The binder covers a surface of archaeal translation initiation factor 1A made up of a short helix and its flanking loops near the N-terminus, the neighbouring strands, and a patch near the C-terminus. The binder is an antibody Fv, with one heavy and one light variable domain.

Target sequence: MGKKKVISEEEIRDMVLPVANDVLGIALRLLGFDRVLVRCQDGHERLCRIRGKMKRRVWIREGDVVLVSPWDFQSDKRGDVIWRYTKGHADWLRKNGYLSIQ

Starting design: VH: EVQLVESGGGVVQPGGSLRLSCVASGFTFSKRGMNWVRQAPGKGLEWVAFVRFDSDYKYYAESVRGRFTISRDDSKNTVFLQMDSLRPEDTAIYYCAKYQLFLAAGRISFVLYHWGQGTLVTVSS VL: QSALTQPASVSGSPGQSITISCTGTSSDKDFSLKVSWYRQHPGEAPKAIIFDVSKRPSGISNRFSGSKFGNTASLTISGLQAEDEADYYCAAIGAHGTYLFGGGTKVTVL

The two are predicted to dock like this:
Amino acid sequence: MGKKKVISEEEIRDMVLPVANDVLGIALRLLGFDRVLVRCQDGHERLCRIRGKMKRRVWIREGDVVLVSPWDFQSDKRGDVIWRYTKGHADWLRKNGYLSIQ
Amino acid sequence: EVQLVESGGGVVQPGGSLRLSCVASGFTFSKRGMNWVRQAPGKGLEWVAFVRFDSDYKYYAESVRGRFTISRDDSKNTVFLQMDSLRPEDTAIYYCAKYQLFLAAGRISFVLYHWGQGTLVTVSS
Amino acid sequence: QSALTQPASVSGSPGQSITISCTGTSSDKDFSLKVSWYRQHPGEAPKAIIFDVSKRPSGISNRFSGSKFGNTASLTISGLQAEDEADYYCAAIGAHGTYLFGGGTKVTVL
Repeated sequence: MGKKKVISEEEIRDMVLPVANDVLGIALRLLGFDRVLVRCQDGHERLCRIRGKMKRRVWIREGDVVLVSPWDFQSDKRGDVIWRYTKGHADWLRKNGYLSIQ
Repeated sequence: EVQLVESGGGVVQPGGSLRLSCVASGFTFSKRGMNWVRQAPGKGLEWVAFVRFDSDYKYYAESVRGRFTISRDDSKNTVFLQMDSLRPEDTAIYYCAKYQLFLAAGRISFVLYHWGQGTLVTVSS
Repeated sequence: QSALTQPASVSGSPGQSITISCTGTSSDKDFSLKVSWYRQHPGEAPKAIIFDVSKRPSGISNRFSGSKFGNTASLTISGLQAEDEADYYCAAIGAHGTYLFGGGTKVTVL
């Protein structure tokens, strides 16, 4: 069993992580036109927009772990997907208790 | 080792413009956001602006909104602060700062751990 | 306008303990009120000494401790030393991902 110490960002390598109001979530359904429904760890389901850089390089699929930046307007309902985690990083987040939803 | 080096400060007249730069090293710049924080002479700290790792989101203190623009160039590991319509109350030391992220007990937290030494901006007629 | 309220000054003698308060006004922002503390010596950049209310970054003496009760966070400096004479700021995440500093507390070592 791993010991629960403060882990610095240097120890987690190049993972993009939540700052401010960012929230981790699970992609539930792709809705077309760069839209995805995300179940977020804070208990909200958000209709999210996929930002332009990700549209060109990364395909999001159901079950992917993503990072959501809620909008200022309707922040409980809307947001942007700003990162998609690799399977390795997603597994690490689950194993270490930072992602508890399925 | 994280290092942040600001430059571009100087003396400028009210209504003028100035561009600050902060060159960063020692971390994956393209995956971290960057901040500007200022301190007027004899005054406290005031957060000024933040740019997220992807440049799509920028946040500003109300005191500078509409006048200052934060930006980044990941190919140069540099964050910028373009300051327009400068006022005497913008006179301050401007620091570039980076959050350090910490993971403890299933919680992600952060603090402004890395600071440059600052660059002085003086706005006077 | 959200604000973090600190006393303007606190003083103590060497060896004593002092406490600096930091009071927020928002009750719905428990995560945004997860306070960090910064120490600033004259002519230097601020240095983080406490994050997430009570945790110390590596290299920070255990003489510095943090706590929270209600919407007030506290920084306690035990075994006060001459180098503790500095300005101290609390800070927290504000609305829309902004960052808020308290007004600062000047600590004087008598």

Every structure here is computed, and every statement about binding is inferred from those models rather than measured. Numbering runs sequentially along each chain and follows no antibody scheme. Binder residues are marked heavy or light, and all others belong to the target. Each mutant is made from and compared with the parent, the best design so far.

What do heavy Asp56→Glu and heavy Phe110→Ser do to the starting design?

Prediction: The mutant is expected to be a much stronger binder, and it becomes the parent. In CDR-H2, heavy Asp56 only grazes target Arg51, whereas glutamate, one carbon longer, forms a salt bridge with it. In CDR-H3, the small serine gives up the ring's packing against target Val19 and Ala20. Better charge pairing, reduced bulk or both may account for the gain.

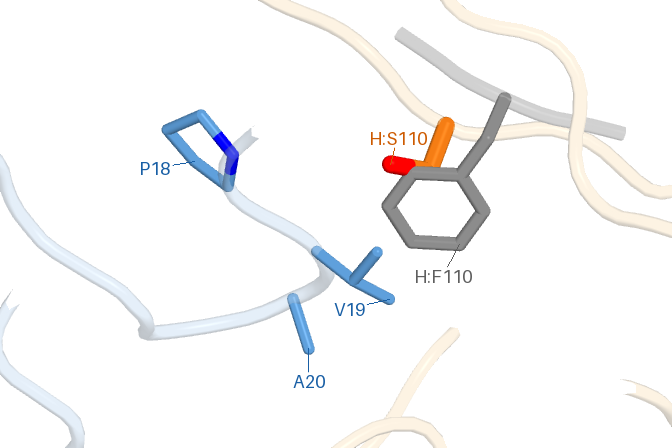
Heavy Phe110→Ser beside target Pro18, Val19 and Ala20, with the old side chain in gray, the new one in orange and target residues in blue. Each close-up shows one of several predicted models, with close polar atoms joined by dashes; the discussion ignores those that don't recur across predictions.

How does the parent respond to heavy Ala104→Leu, light Ile93→Pro and light His96→Gly?

Prediction: The combination is predicted to be strongly deleterious and is dropped. Heavy Leu104 gives CDR-H3 a new contact with target Val6. In CDR-L3, however, proline loses the isoleucine's contact with target Ala20, and glycine cannot replace the histidine's hydrogen bonds to Ser69 and Asp72. These losses may matter in this parent, but no single mutation can be blamed.

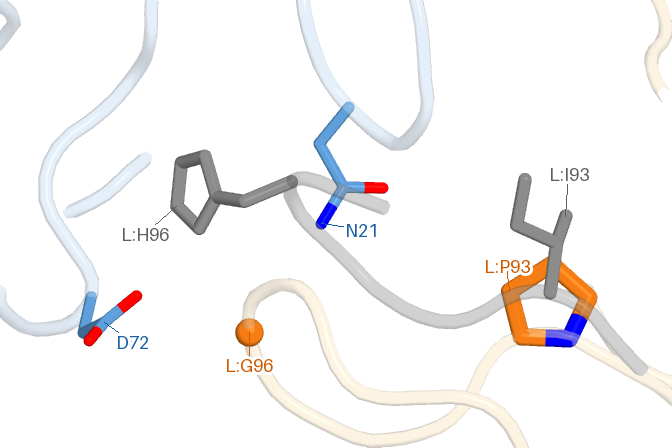
Light His96→Gly and Ile93→Pro near target Asn21 and Asp72, with the old binder laid onto the new pose.

What follows from heavy Gln100→Lys and heavy Leu103→Phe, both in CDR-H3?

Prediction: A weaker binder is expected, so the parent stays. Heavy Gln100 hydrogen-bonds to the backbone of target Ile7, while lysine finds no lasting partner. The phenylalanine keeps the leucine's contact with target Tyr98 and trades Ile7 for Leu17. The binder also shifts, and its light chain loses contact with target Lys4, suggesting a looser hold on the N-terminal stretch.

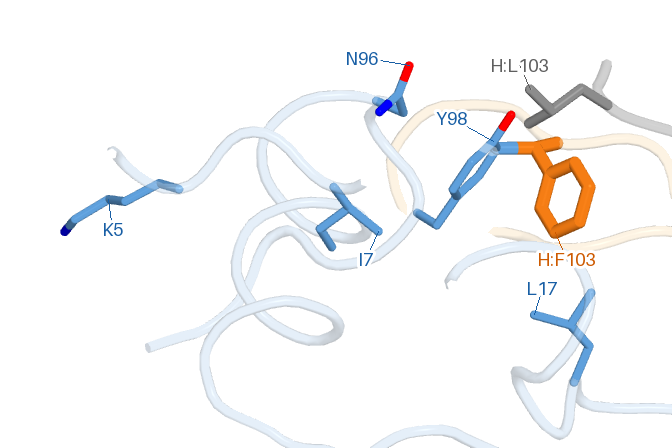
Heavy Leu103→Phe among target Ile7, Leu17 and Tyr98.

Do heavy Leu101→Val, light Ala95→Ser and light His96→Gly help or hurt?

Prediction: Together they are predicted to be deleterious, and none is kept. Heavy Val101, in CDR-H3, rests against target Leu17 as the leucine does. In CDR-L3, serine loses even the alanine's faint contacts, and glycine gives up the hydrogen bonds to target Asn21, Ser69 and Asp72. The thinner light-chain contact is one possible cause.

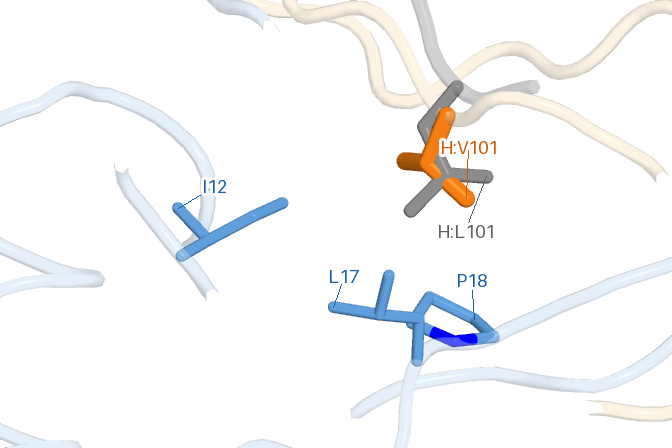
Heavy Leu101→Val beside target Ile12, Leu17 and Pro18.

What if heavy Leu101→Val is paired with heavy Ala104→Leu?

Prediction: This mutant is expected to be a weaker binder and is set aside. Valine again preserves the contact with target Leu17, and heavy Leu104 merely brushes Tyr98, so its added hydrophobic surface finds little to cover. Light Phe51 and light Lys55 both come away from target Lys4. The contacts at the mutated positions do not clearly explain the decline.

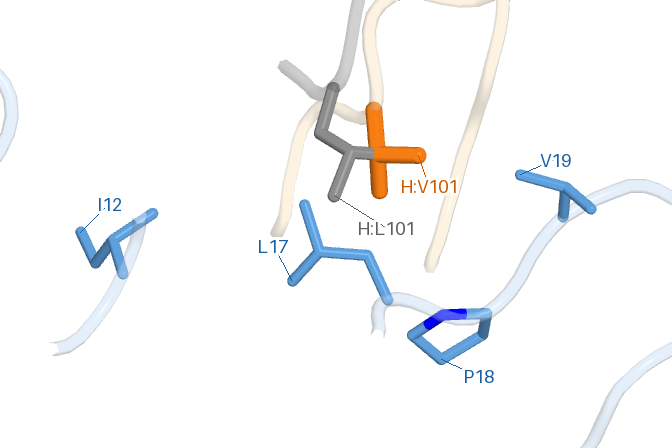
Heavy Leu101→Val with target Ile12, Leu17, Pro18 and Val19.

And how does heavy Leu101→Val fare with only light His96→Gly?

Prediction: The pair is predicted to be deleterious, leaving the parent unchanged. The binder shifts, and the backbone of heavy Val101 hydrogen-bonds to target Glu9. Meanwhile the histidine's hydrogen bonds disappear, as does the one from heavy Gln100 to target Ile7. The valine has now appeared in three unfavorable mutants, though never alone.

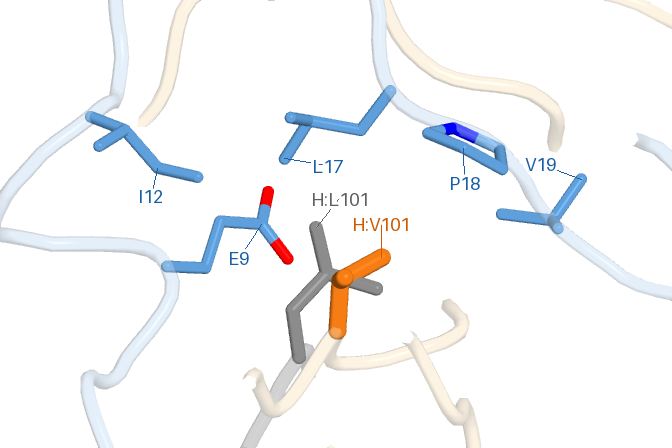
Heavy Leu101→Val near target Glu9, Ile12 and Leu17.

What is the effect of heavy Asp54→Asn together with heavy Leu103→Phe?

Prediction: The mutant is expected to be a stronger binder, and both mutations pass into the new parent. In CDR-H2, heavy Asp54 hardly reaches target Lys53 and asparagine makes no steady contact, but nearby heavy Glu56 gains a hydrogen bond to the Lys53 backbone. Heavy Phe103 lies against target Leu17 and Tyr98, hydrophobic partners suited to an aromatic ring. It makes the same contacts in the unfavorable mutant with heavy Lys100, so the accompanying mutation appears to matter.

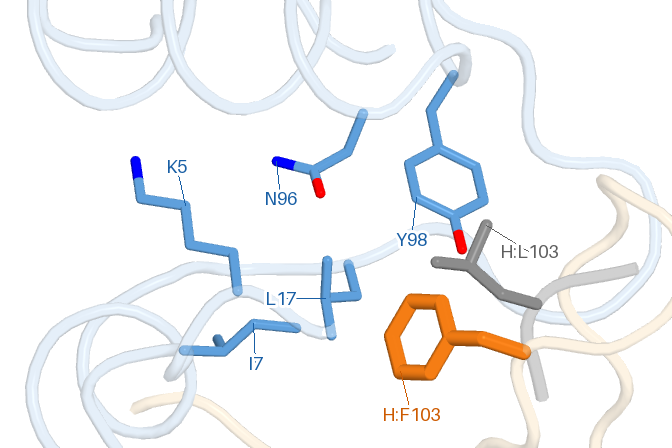
Heavy Leu103→Phe beside target Ile7, Leu17 and Tyr98.

How do heavy Arg32→Asn and heavy Phe103→Leu compare with this parent?

Prediction: A much weaker binder is expected, and neither mutation is retained. In CDR-H1, heavy Arg32 hydrogen-bonds to the backbone of target Ile12 and Met15 and leans on Leu17. The shorter asparagine holds none of these contacts. Heavy Leu103 keeps target Tyr98 but also lets go of Leu17, and the binder shifts. Losing the arginine's reach probably contributes, although the reversion is not separated from it.

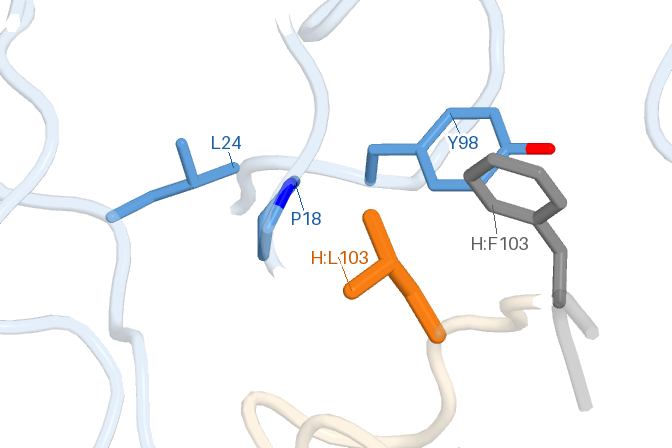
Heavy Phe103→Leu near target Pro18, Leu24 and Tyr98, with the old binder laid onto the new pose.

What comes of heavy Arg52→Lys, heavy Tyr99→Trp and heavy Ile108→Tyr?

Prediction: The set is predicted to be deleterious and is discarded. In CDR-H2, lysine preserves the salt bridge to target Asp22 and adds a hydrogen bond to Ser69. In CDR-H3, tryptophan still covers target Val19, but heavy Tyr108 touches Pro18 without the isoleucine's second contact, Tyr98. Light His96 also loses its bonds to target Asn21 and Ser69. The larger rings may fit this surface less well.

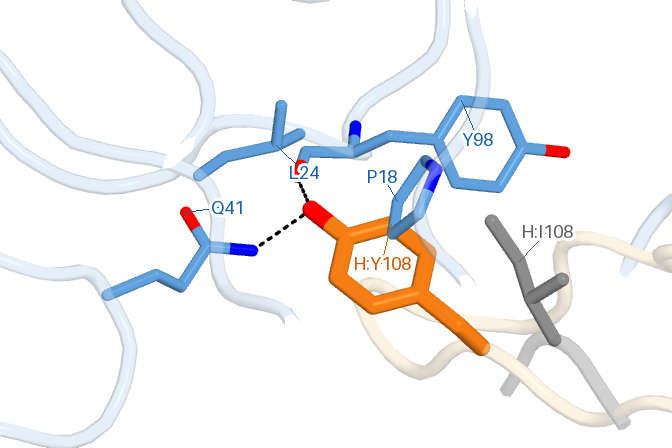
Heavy Ile108→Tyr among target Pro18, Leu24, Gln41 and Tyr98.

What happens when heavy Glu56→Gln is combined with light His96→Asp?

Prediction: The result is expected to be a much weaker binder, so the parent stands. Heavy Glu56 hydrogen-bonds to the backbone of target Gly52 and Lys53, whereas neutral glutamine only skims that basic stretch. Light Asp96 loses the histidine's hydrogen bonds and brings a negative charge near target Asp72. Lost attraction at one site and repulsion at the other could explain both the decline and an accompanying shift in pose.

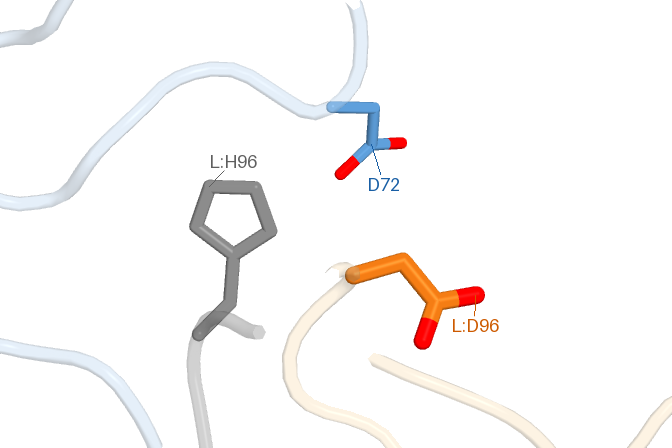
Light His96→Asp beside target Asp72, with the old binder laid onto the new pose.

Where do heavy Thr28→Ala, heavy Tyr57→Gln and heavy Tyr99→Phe leave the design?

Prediction: They are predicted to be strongly deleterious and are not carried forward. In CDR-H1, alanine lacks the hydroxyl of threonine, and the hydrogen bond to the backbone of target Arg13 goes. In CDR-H2, glutamine still bonds to target Asp80 but loses the ring's packing against Asp80 and Ile82. Heavy Phe99 leaves target Val19. Each position gives something up, so the cost may be shared.

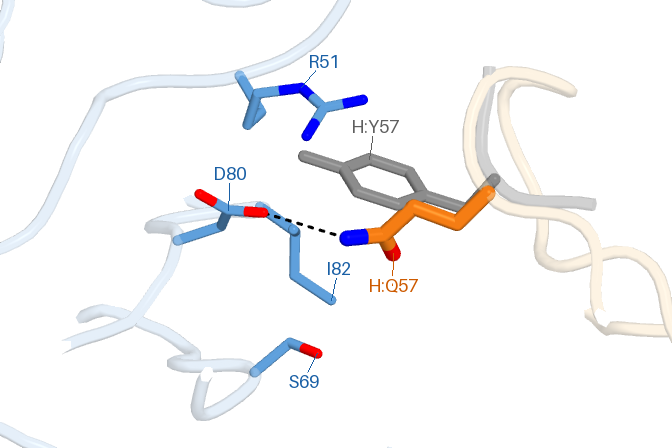
Heavy Tyr57→Gln with target Arg51, Ser69, Asp80 and Ile82.

How do the hydrophobic exchanges heavy Phe27→Leu, heavy Leu101→Met and heavy Ile108→Leu turn out?

Prediction: The mutant is expected to be a weaker binder and does not replace the parent. Heavy Leu27, in CDR-H1, gains contact with target Glu9, and methionine reaches Val19 as well as Leu17. Heavy Leu108 keeps target Pro18 but swaps Tyr98 for Leu24, and light His96 loses its backbone bond to Asn21. With so much contact gained, the interface offers no clear explanation.

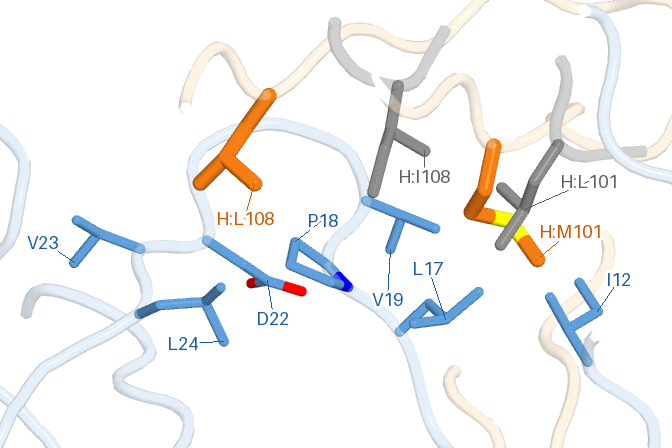
Heavy Leu101→Met and Ile108→Leu near target Leu17, Pro18, Val19 and Leu24.

What do heavy Phe53→Tyr, heavy Leu101→Ser and light His96→Arg bring?

Prediction: This combination is predicted to be strongly deleterious, and the parent is kept. In CDR-H2, tyrosine stays against target Val16 and Trp83 but replaces packing on Ile82 with a hydrogen bond to its backbone. Serine bonds to target Glu9 through its own backbone, yet offers Leu17 little hydrophobic surface. Arginine lies against target Asp72 without a salt bridge or the histidine's hydrogen bonds. The new polar contacts apparently fail to offset the losses.

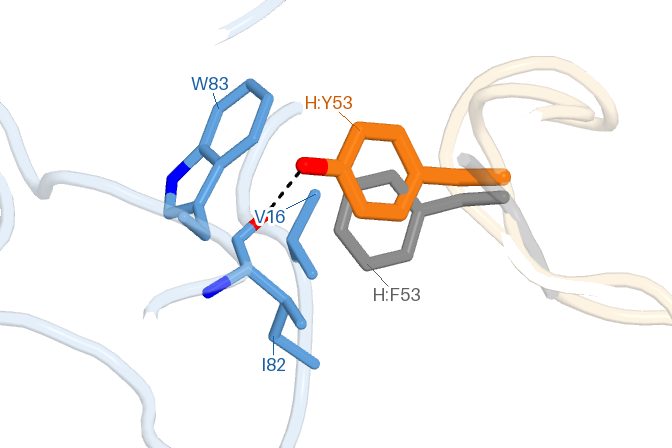
Heavy Phe53→Tyr beside target Val16, Ile82 and Trp83.

What if heavy Phe53→Tyr comes with light Ile93→Leu and light Gly97→Phe?

Prediction: A much weaker binder is expected, and the mutant is dropped. It cannot be placed on the target with confidence, so its contacts are unknown. In the parent, heavy Phe53 sits against target Val16, Ile82 and Trp83, while light Ile93 contacts Ala20 and light Gly97 grazes it. A ring in place of glycine might crowd or reshape CDR-L3, but that is conjecture.

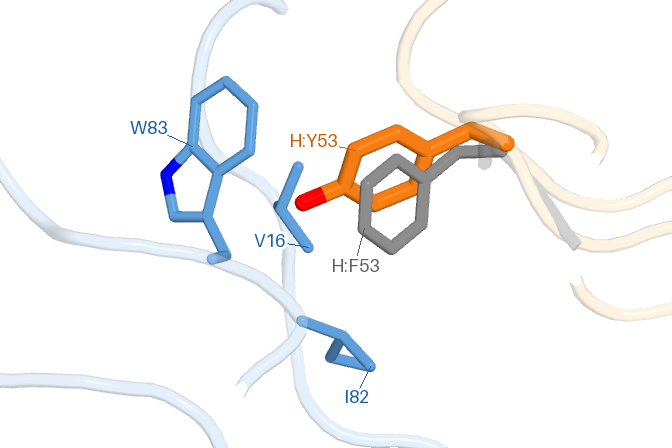
Heavy Phe53→Tyr near target Val16, Ile82 and Trp83, with the mutant laid onto the parent's pose.

How does the design fare with heavy Ala104→Pro, light Ile93→Pro and light His96→Gly?

Prediction: The set is predicted to be beneficial, and this mutant becomes the parent. Where alanine has no steady contact, the backbone of heavy Pro104 hydrogen-bonds to target Tyr98. Light Pro93 settles against target Ala20 and Asn21. Glycine gives up the histidine's hydrogen bonds, but heavy Arg52 now bonds to target Ser69 and contacts Ile82, which may compensate. The same light-chain pair belongs to an earlier, strongly unfavorable mutant, so its value seems to depend on the heavy chain beside it.

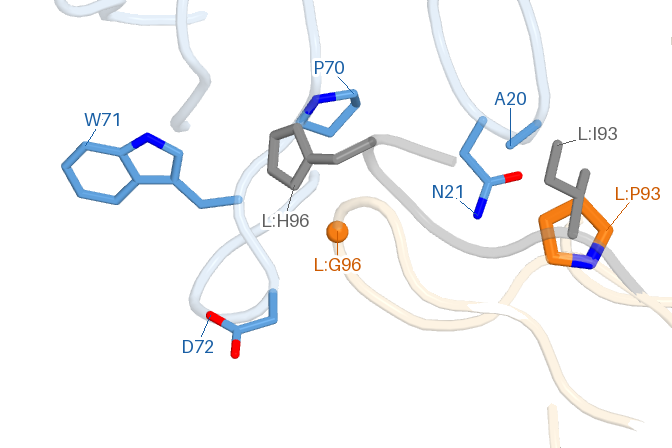
Light His96→Gly and Ile93→Pro near target Ala20, Asn21, Pro70 and Asp72, with the old binder laid onto the new pose.

What do heavy Leu101→Val and heavy Pro104→Leu do to this parent?

Prediction: The pair is predicted to be neutral, and the parent stays. Valine keeps target Leu17 and adds packing and a backbone hydrogen bond with Glu9. Heavy Leu104 retains the backbone bond to target Tyr98, so that bond does not appear to require proline.

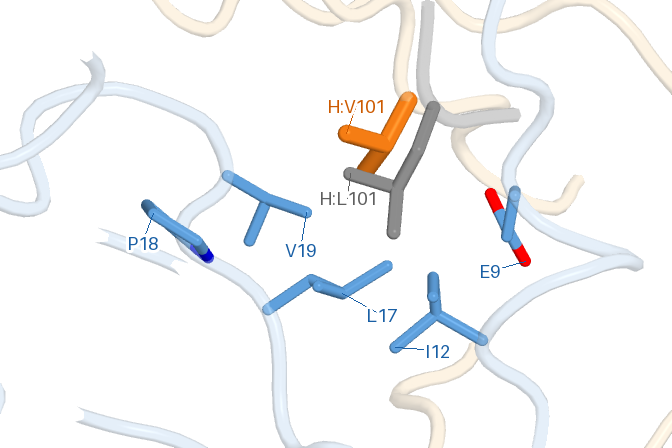
Heavy Leu101→Val among target Glu9, Ile12, Leu17 and Val19.

The best design overall carries heavy Asp54→Asn, Asp56→Glu, Leu103→Phe, Ala104→Pro and Phe110→Ser, with light Ile93→Pro and His96→Gly. It is expected to be a much stronger binder than the starting design, and its interface is modelled with confidence.

Final design: VH: EVQLVESGGGVVQPGGSLRLSCVASGFTFSKRGMNWVRQAPGKGLEWVAFVRFNSEYKYYAESVRGRFTISRDDSKNTVFLQMDSLRPEDTAIYYCAKYQLFFPAGRISSVLYHWGQGTLVTVSS VL: QSALTQPASVSGSPGQSITISCTGTSSDKDFSLKVSWYRQHPGEAPKAIIFDVSKRPSGISNRFSGSKFGNTASLTISGLQAEDEADYYCAAPGAGGTYLFGGGTKVTVL

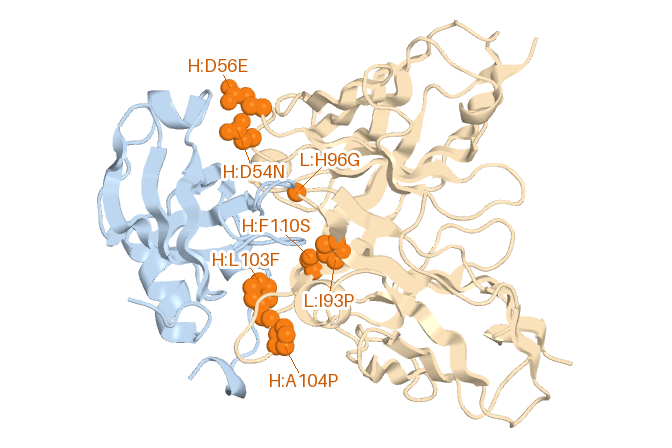
The whole final complex, with the target in pale blue, the binder in pale orange and side chains that differ from the start as orange spheres.

Against this target, the predictions favor a hydrophobic core supplied by the heavy chain. Heavy Phe103 meets target Ile7, Ile12, Leu17, Trp92 and Tyr98, supported by heavy Leu101 on Leu17, heavy Ile108 on Pro18 and Tyr98, and heavy Tyr99 on Val19. Further aromatic rings suit the strands, with heavy Phe53 on target Ile82 and Trp83, and heavy Tyr57 on Asp80 and Ile82.

Around that core, they favor polar side chains that reach the target's backbone: heavy Thr28 to Arg13, heavy Arg32 to Met15, heavy Glu56 to Lys53 and the small heavy Ser110 to Ala20. A positive charge at heavy position 52 pairs with target Asp22. Light Pro93 and light Gly96 suit the surface around target Ala20 and Asn21, but only in some heavy-chain settings.

The predictions argue against shortening heavy Arg32, neutralizing heavy Glu56, removing the ring of heavy Tyr57, replacing heavy Ile108, or putting a charged residue at light position 96 or bulk at light position 97. Each of these changes comes with others, so each warning is an inference from combinations.